Scientist: A tryptophan sits among the strands of this site, with hydrophobic side chains and arginines nearby. The target is a YbjN domain-containing protein from Caldilinea sp., and the binder is a 64-residue minibinder.

Target: MTSELYPSQVAANAMAQALFEKLQAATWPAMPKIRSDWSYDFGIATYMVRGSSDNQRVATAIVLVYMVGPDGERKDLIGFWVDGYANGDVTIRYQYRSAGLPLRAIHVRLFDAEPEEVERIALDDVGSLVDNVIGTVRMFFEDQDKVTR

Starting binder: SEAFLKMLAEYFLDLVKEQGEEYRAPADEIYKNAKDAKEMLKMIKDFVKKNKLDIDLGEILDEL

Modelled complex:
């Protein structure tokens, strides 16, 4: 049985879709020298948590950015969890998967927000997140090139 | 795919850690010791059941 009772589940999925689309549309930095023949790839999957207790997380959508090598080898670059909460909040948690950095998060309160407001928040907050992530990846690859000289 | 299942497992491990401080080390051991994401999800399922944690892993684990 599917639970469609929580507006935040719908909002989390929409926000994850917006994130996925903006990541794909963005201009990514060149691969570092040691992976010069690798390319970027992107994935999305949604998971509904059924029968979740209390007012905790009731949905998650996962967005991935990969590096793909010439023989099809995949290496995770960034993972995102877009979590919907029963209380109407949405959190985007993310981690640079190959760099050992701590988990980061942005919080979005969507409780009682009108659909137009939700769409605006998703565009603004997701856009800023994508810019920040790309800037951080650029720094990582530039630093990696310095070390591998 | 393995990458998505691993992130899903990490999501559930985060829920396990939220259930109590005593579960943080065991959750970290599951992450460390599992061979792949499917085994990790099975270990999480077993841990949740044994410790009667308030986490519903639902149909996702029935498909593993």
């Amino acid at each position: 049985m599917t639970s469609e009772l929580y507006p935040s589940q719908v909002a989390a999925n929409a926000m994850a879709q917006a994130l996925f689309e903006k990541l794909q549309a963005a201009t990514w930095p060149a691969m570092p020298k040691i992976r010069s023949d690798w390319s970027y790839d992107f994935g999305i999957a949604t998971y509904m948590v059924r029968g979740s207790s209390d007012n905790q997380r009731v949905a998650t959508a996962i967005v991935l950015v990969y590096m793909v090598g010439p023989d099809g080898e995949r290496k995770d670059l960034i993972g995102f969890w877009v979590d919907g909460y029963a209380n109407g909040d949405v959190t985007i948690r993310y981690q640079y998967r190959s760099a050992g950095l701590p988990l980061r998060a942005i919080h979005v309160r969507l409780f009682d927000a009108e659909p137009e407001e939700v769409e605006r928040i998703a565009l603004d907050d997701v856009g800023s997140l994508v810019d920040n992530v790309i800037g951080t990846v650029r720094m990582f690859f530039e630093d990696q090139d310095k070390v591998t000289r | 795919s393995e990458a998505f299942l691993k992130m899903l497992a990490e999501y559930f491990l985060d829920l396990v850690k939220e259930q109590g401080e005593e579960y943080r080390a065991p959750a970290d051991e599951i992450y460390k010791n599992a061979k792949d994401a499917k085994e990790m999800l099975k270990m999480i399922k077993d841990f949740v059941k044994k410790n009667k944690l308030d986490i519903d892993l639902g149909e996702i684990l029935d498909e593993l």

Colleague: That tryptophan is the target's Trp81, and the binder's first helix lies against it. Every structure and binding effect here is a computed estimate, not a measurement. Each trial edits the template, meaning the best binder so far.

Scientist: Take F4I with E63L. Phe4, in the first helix, packs on target Gly43, Ile44, Ala45, Ile62 and Leu64, while Glu63, in the fourth, has no steady contact. Is the pair expected to increase affinity?

Colleague: Yes, an increase is expected, and this becomes the template. Ile4 keeps target Ala45, Ile62 and Leu64, Leu63 makes no steady contact, and binder Glu59 gains a hydrogen bond to the backbone of target Met48. A compact hydrophobe may suit this patch, though either edit could be responsible.

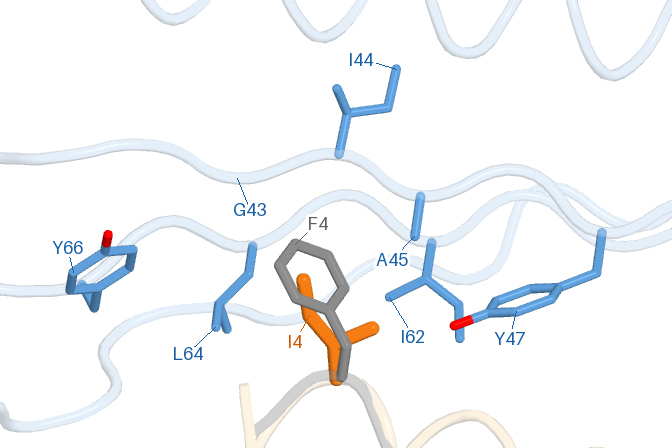
F4I near target Ala45, Ile62 and Leu64, with the old side chain gray, the new one orange and target residues blue. Throughout, dashed lines are the polar contacts of just the one model drawn; only those that persist from model to model count as bonds in the text.

Scientist: Met7 packs on target Ile62, Gly79, Phe80 and Trp81, and makes a backbone hydrogen bond to Trp81. Asp54, in a loop, makes one to target Ser52. With M7F and D54Y, would predicted binding get stronger?

Colleague: No, it is predicted to weaken sharply, with no reliable bound arrangement. A rigid ring may not fit where flexible methionine does, but Tyr54 could also be at fault.

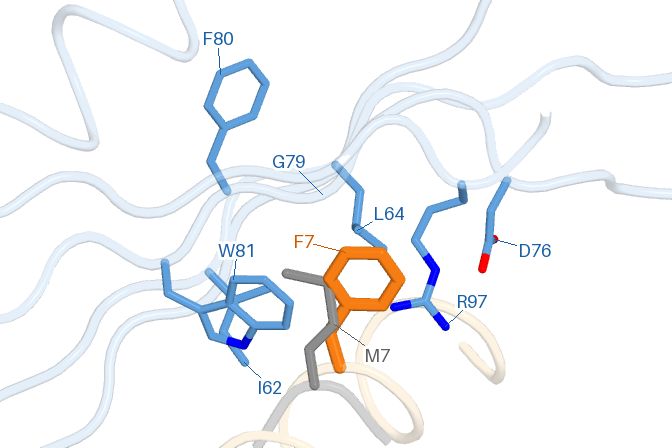
M7F near target Ile62, Gly79 and Trp81.

Scientist: Ile4 lies on the target's hydrophobic patch, and Glu59, in the fourth helix, touches target Tyr47 and Met48. Is weaker binding predicted for I4E with E59D?

Colleague: Yes, much weaker binding is predicted. Asp59 keeps the bond to Met48, but Glu4 retains only target Leu64. Placing a charge on a greasy surface is the likely cost.

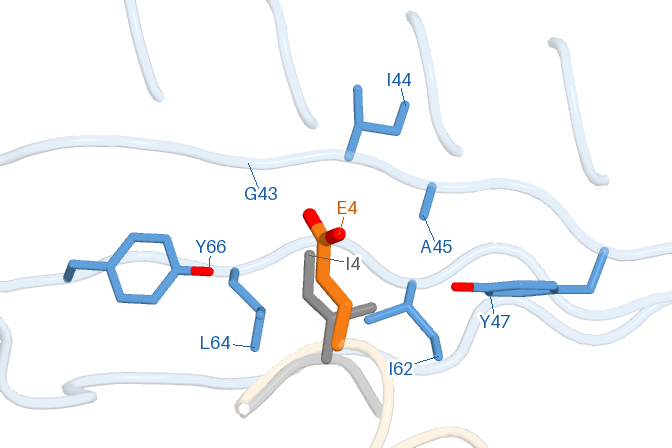
I4E near target Ala45, Ile62 and Leu64.

Scientist: Phe12, in the first helix, grazes target Val49, and Asp54 rests on target Ser52. Would F12V with D54S be expected to lose grip?

Colleague: No, its predicted grip tightens, and both edits join the template. Val12 still grazes Val49, while Ser54 bonds backbone to backbone with Ser52. Binder Tyr11 gains a hydrogen bond to Val49's backbone, so the smaller side chains may let the binder settle against that strand.

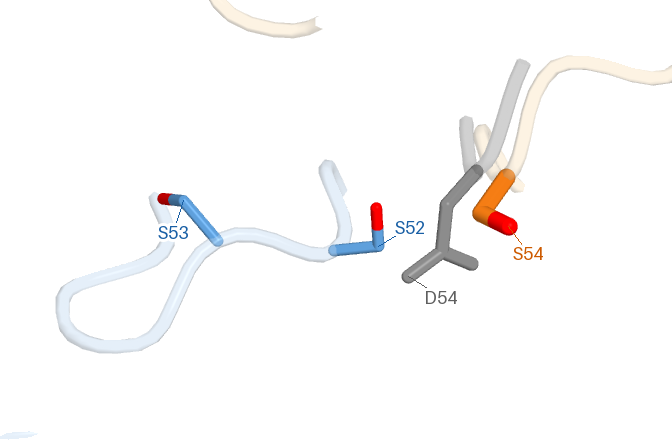
D54S beside target Ser52 and Ser53.

Scientist: Glu59 bonds to the backbone of target Met48, and Ile60 packs on target Val49. How would you tag E59D with I60V: better, worse or tie?

Colleague: Better, by prediction, and it is the new template. Asp59 keeps that bond, adds one between the two backbones, and packs on target Tyr47 and Met48. Val60 only brushes Val49, which binder Val12 now packs against. Shorter side chains probably let the backbones approach.

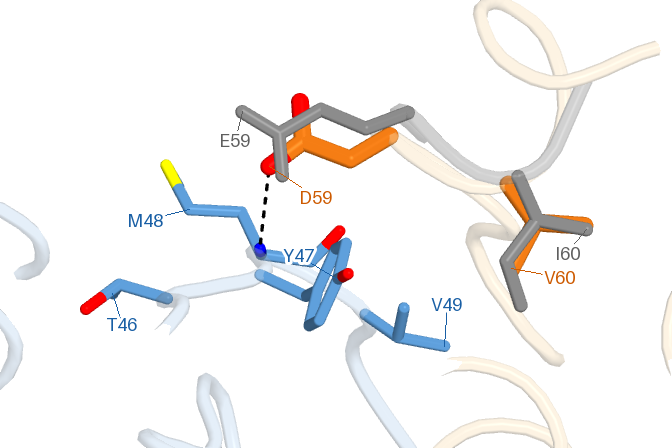
E59D and I60V near target Tyr47, Met48 and Val49.

Scientist: Met7 lies against target Trp81, and Asp59 holds target Met48. True or false: M7Q with D59V would cost some predicted binding.

Colleague: True, a large loss is predicted, and no dependable pose emerges. Glutamine brings polarity to a hydrophobic spot and valine has no side-chain hydrogen bond to offer, so either could matter.

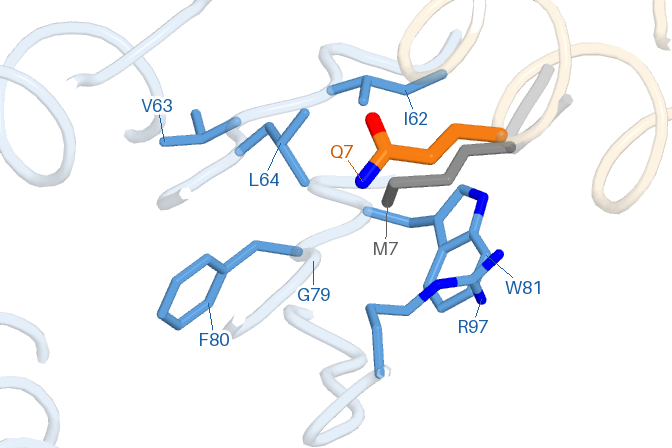
M7Q near target Ile62 and Trp81, with the variant laid onto the earlier design's pose.

Scientist: Tyr11, in the first helix, bonds to target Val49's backbone and packs on Val49, Arg57, Thr60 and Asp83. Leu63 grazes target Tyr47. Is Y11I with L63E expected to raise affinity?

Colleague: No, a steep decrease is expected. Glu63 gains a hydrogen bond to Tyr47, but Ile11 touches target Arg57, Thr60 and Trp81 and loses Val49. It plausibly lacks tyrosine's reach and hydroxyl.

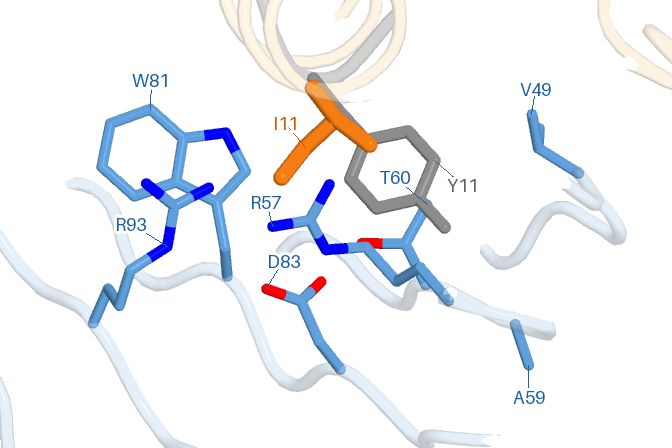
Y11I near target Val49, Arg57, Thr60 and Trp81.

Scientist: Asp59 is hydrogen-bonded to target Met48, and Leu63 only skims target Tyr47. Would D59L with L63Y strengthen the modelled binding?

Colleague: No, it is predicted to weaken greatly. Tyr63 packs on Tyr47 and Leu59 on Met48, but both bonds to Met48 vanish. Extra packing apparently cannot replace them.

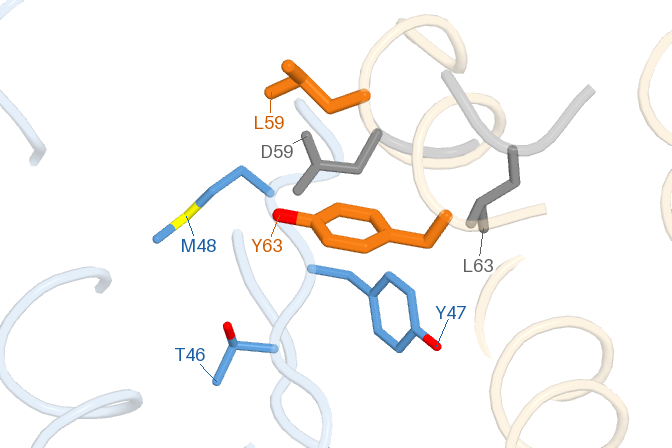
D59L and L63Y near target Tyr47 and Met48.

Scientist: Leu57, in the loop, lightly touches target Met48 and Val49, and Val60 brushes Val49. Would L57T with V60T be expected to bind less well?

Colleague: Yes, it is predicted to bind far less well. Thr57 stays marginal. Thr60 packs on target Tyr47 and Val49 and bonds to Met48's backbone, while binder Asp59 loses its bonds there. The new hydroxyl may displace a better partner.

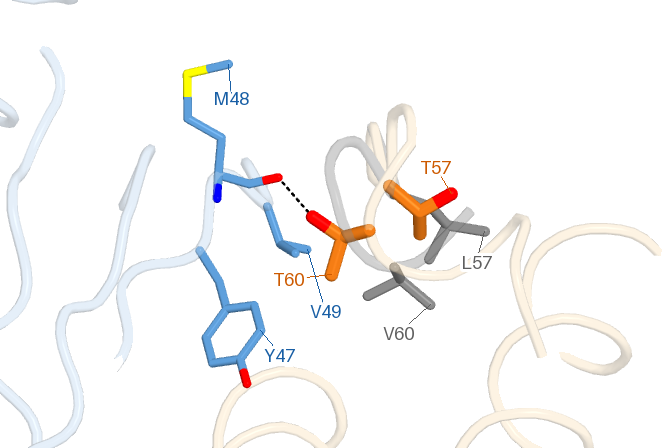
V60T and L57T near target Tyr47, Met48 and Val49.

Scientist: Leu8, in the first helix, packs on target Tyr47, and Leu57 has only those glancing contacts. Would L8I with L57R be expected to lose grip?

Colleague: Yes, its predicted grip loosens greatly, leaving no trustworthy pose. Isoleucine's branching may fit poorly, or Leu57 may support the binder's own fold. Without contacts, the cause stays open.

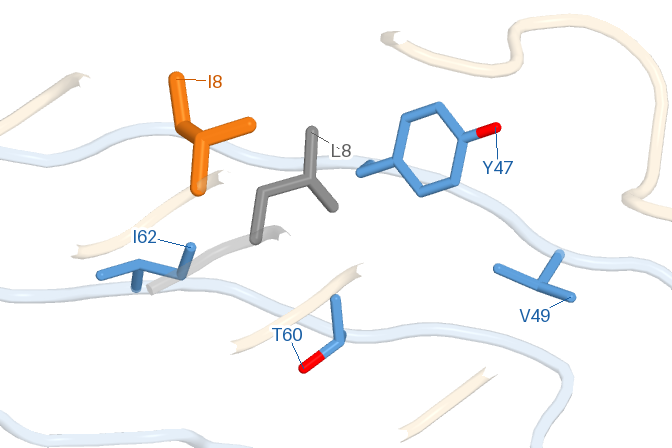
L8I near target Tyr47, Val49 and Ile62.

Scientist: In the first helix, Ala3 grazes target Leu64 and Asp76, while Glu10 packs on target Trp81 and forms a salt bridge with Arg97. Better, worse or tie for A3V with E10L?

Colleague: Worse, by a wide predicted margin. Val3 reaches target Tyr66 and Arg74, and Leu10 still touches Trp81. The salt bridge is gone, which probably contributes.

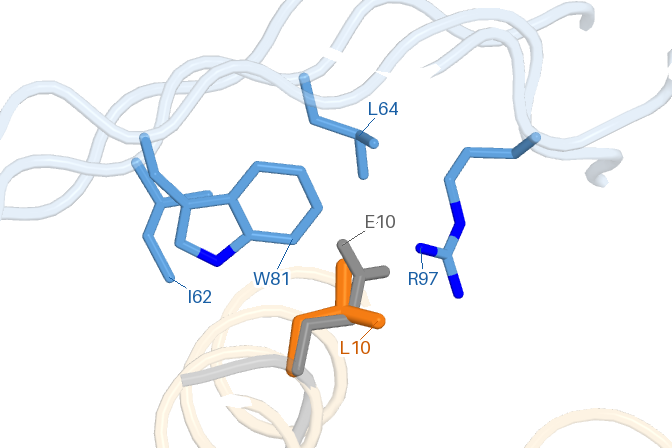
E10L near target Trp81 and Arg97, with the old binder laid onto the new pose.

Scientist: Tyr11 bonds to target Val49, and Leu15, a helical turn along, packs on target Val49, Gly51 and Arg57. True or false: Y11M with L15F would cost predicted binding.

Colleague: True, the computed loss is large. Met11 packs on target Val49 and Trp81 without the hydrogen bond, and Phe15 adds target Arg50. Binder Asp14 loses its salt bridge to Arg57, so the pair may disturb the polar contacts nearby.

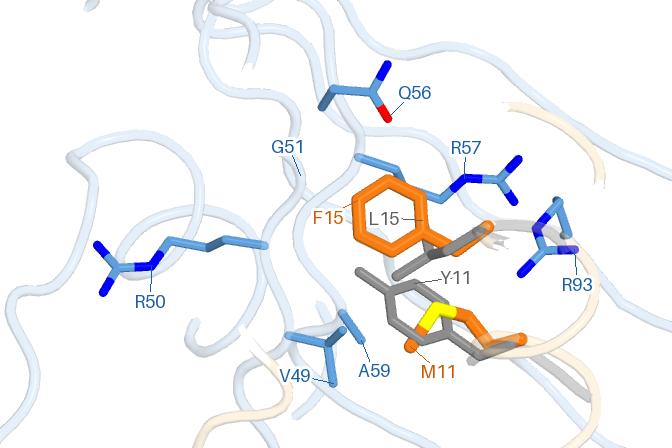
Y11M and L15F near target Val49, Gly51 and Arg57.

Scientist: Tyr11 also touches target Arg57, with which binder Glu18 forms a salt bridge. Is Y11F with E18A expected to increase affinity?

Colleague: No, a large decrease is expected, and the binder cannot be placed with confidence. Removing a hydroxyl and a charge together may leave too little to fix the helix in position.

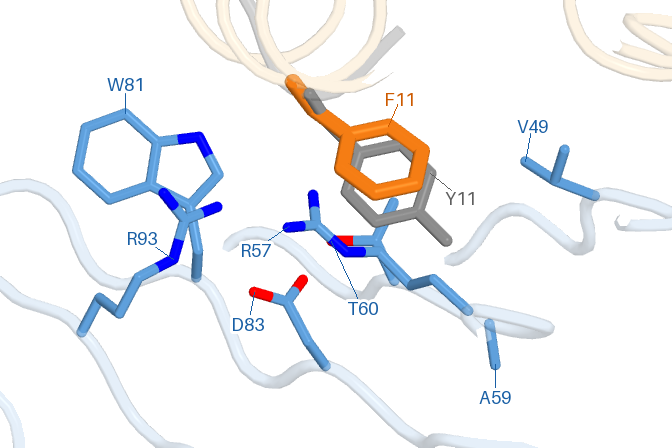
Y11F near target Val49, Arg57 and Asp83.

Scientist: Met7 covers target Ile62 and Trp81, and Leu8 meets target Tyr47. With M7F and L8F, would computed binding get stronger?

Colleague: No, it is predicted to weaken greatly, again without a credible pose. Two adjacent rings may crowd the helix off the sheet.

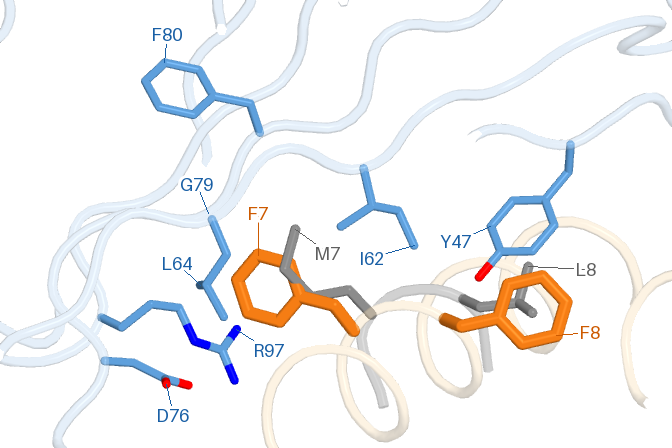
M7F and L8F near target Tyr47, Ile62 and Phe80.

Scientist: Consider Y11H with E18H, replacing the partner of target Val49's backbone and a salt bridge to target Arg57. Is weaker binding expected?

Colleague: Yes, much weaker binding is expected. His11 keeps considerable packing but bonds to target Arg93 instead of Val49, and His18 hardly reaches Arg57. Mostly neutral histidine is probably a poor substitute for an acid there.

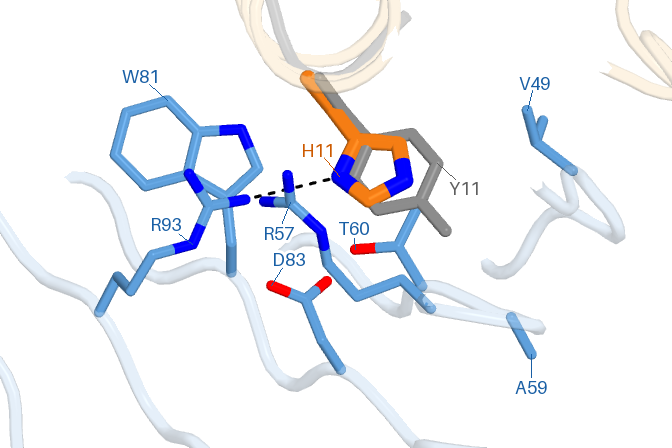
Y11H near target Val49, Arg57 and Arg93.

Scientist: Leu15 packs on target Val49, Gly51 and Arg57, and Ser54 makes a backbone bond to target Ser52. Would L15Q with S54T be predicted to lose grip?

Colleague: Yes, its modelled grip loosens, though not drastically. Thr54 still bonds to Ser52, but Gln15 keeps only Arg57. Lost hydrophobic cover over Val49 is a likely reason.

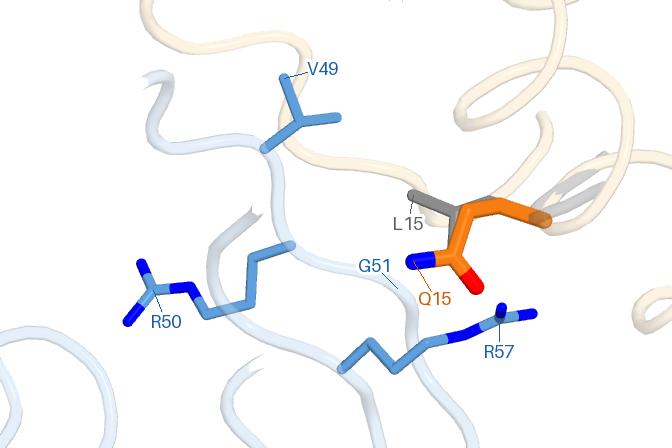
L15Q near target Val49, Gly51 and Arg57.

Scientist: Take Tyr11, bonded to target Val49, and Ser54, bonded to target Ser52. How would you tag Y11F with S54D?

Colleague: Predicted worse, though not severely. Phe11 keeps all of tyrosine's packing and Asp54 touches Ser52, but both hydrogen bonds disappear. That suggests these bonds matter, without telling us which matters more.

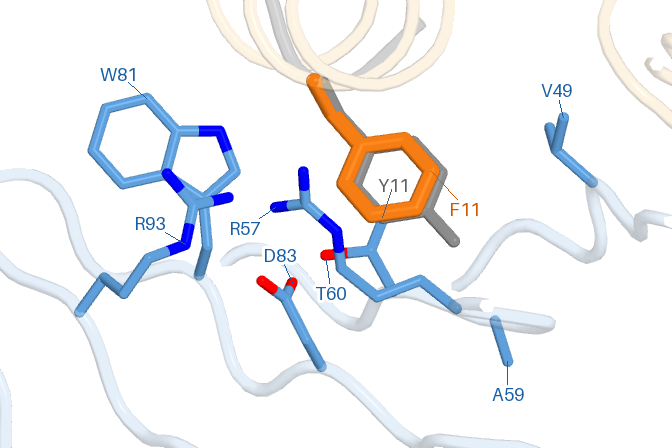
Y11F near target Val49, Arg57, Thr60 and Asp83.

Scientist: Ala3 skims target Leu64 and Asp76, and Met7 spans target Ile62, Gly79, Phe80 and Trp81. True or false: A3H with M7L would cost predicted binding.

Colleague: True, a heavy loss is predicted. His3 only grazes Leu64, Leu7 keeps just its packing on Trp81, and binder Tyr11 loses its bond to target Val49. Methionine's unbranched length may matter as much as its hydrophobicity.

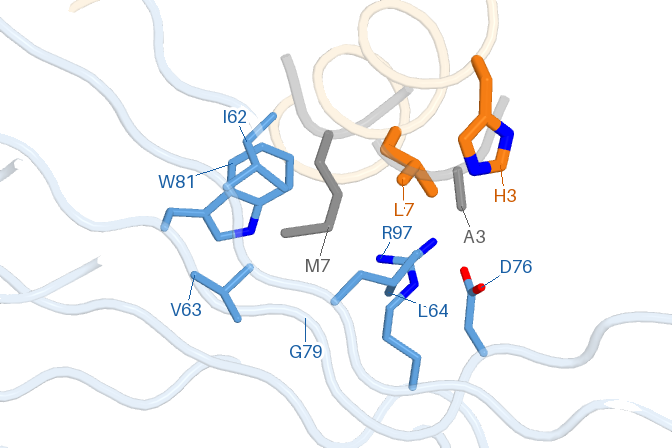
M7L and A3H near target Ile62, Leu64 and Trp81.

Scientist: Met7 sits on target Trp81, and Tyr11 on target Val49 and Arg57. Is M7F with Y11Q expected to increase affinity?

Colleague: No, a large decrease is expected, with no convincing pose. Changing both central side chains probably spoils the helix's fit.

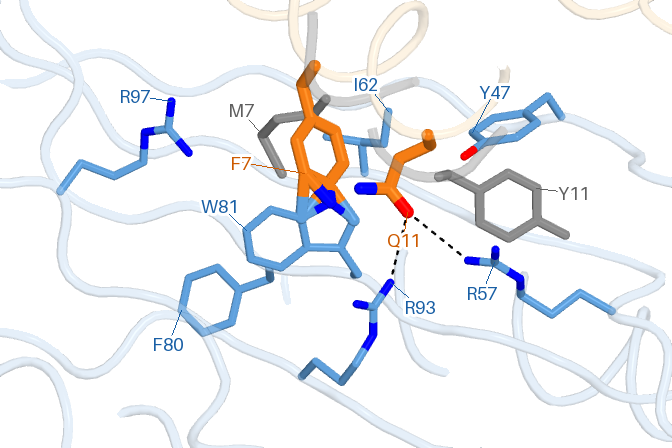
Y11Q and M7F near target Arg57, Ile62 and Trp81.

Scientist: Which design comes out best overall?

Colleague: The template carrying F4I, F12V, D54S, E59D, I60V and E63L. It has a confidently modelled interface and is predicted to bind far better than the start.

Its sequence: SEAILKMLAEYVLDLVKEQGEEYRAPADEIYKNAKDAKEMLKMIKDFVKKNKLSIDLGDVLDLL

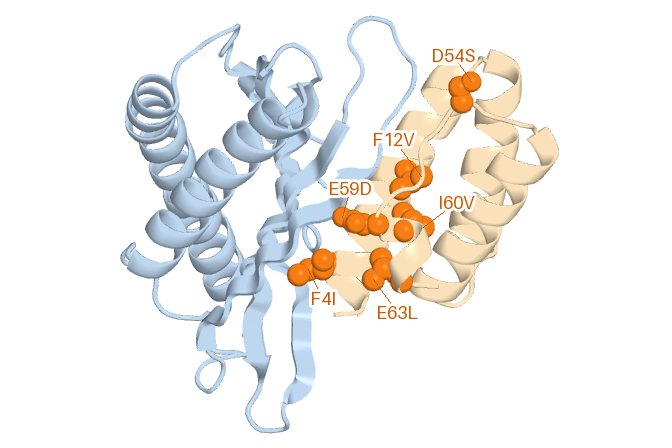
The final complex, with the target pale blue, the binder pale orange and side chains that differ from the start as orange spheres.

Scientist: So what does this target want from a binder?

Colleague: The edits come in pairs, so individual preferences are inferences. Along the first helix, the predictions favor a compact hydrophobe at 4 against target Ile62 and Leu64, methionine at 7 beside Trp81, and leucines at 8 and 15 against Tyr47 and Val49. Tyrosine at 11 supplies both packing and a bond to target Val49's backbone. Acids at 10, 14 and 18 pair with target Arg97 and Arg57.

They also favor small residues near the target's strand from Tyr47 to Val49 and the loop after it: valines at 12 and 60, serine at 54, and aspartate at 59 bonding to target Met48. They argue against charge at 4, replacing Met7 or Tyr11, polar substitutes for the leucines at 15 and 57, and trading hydrogen bonds or salt bridges for hydrophobic bulk.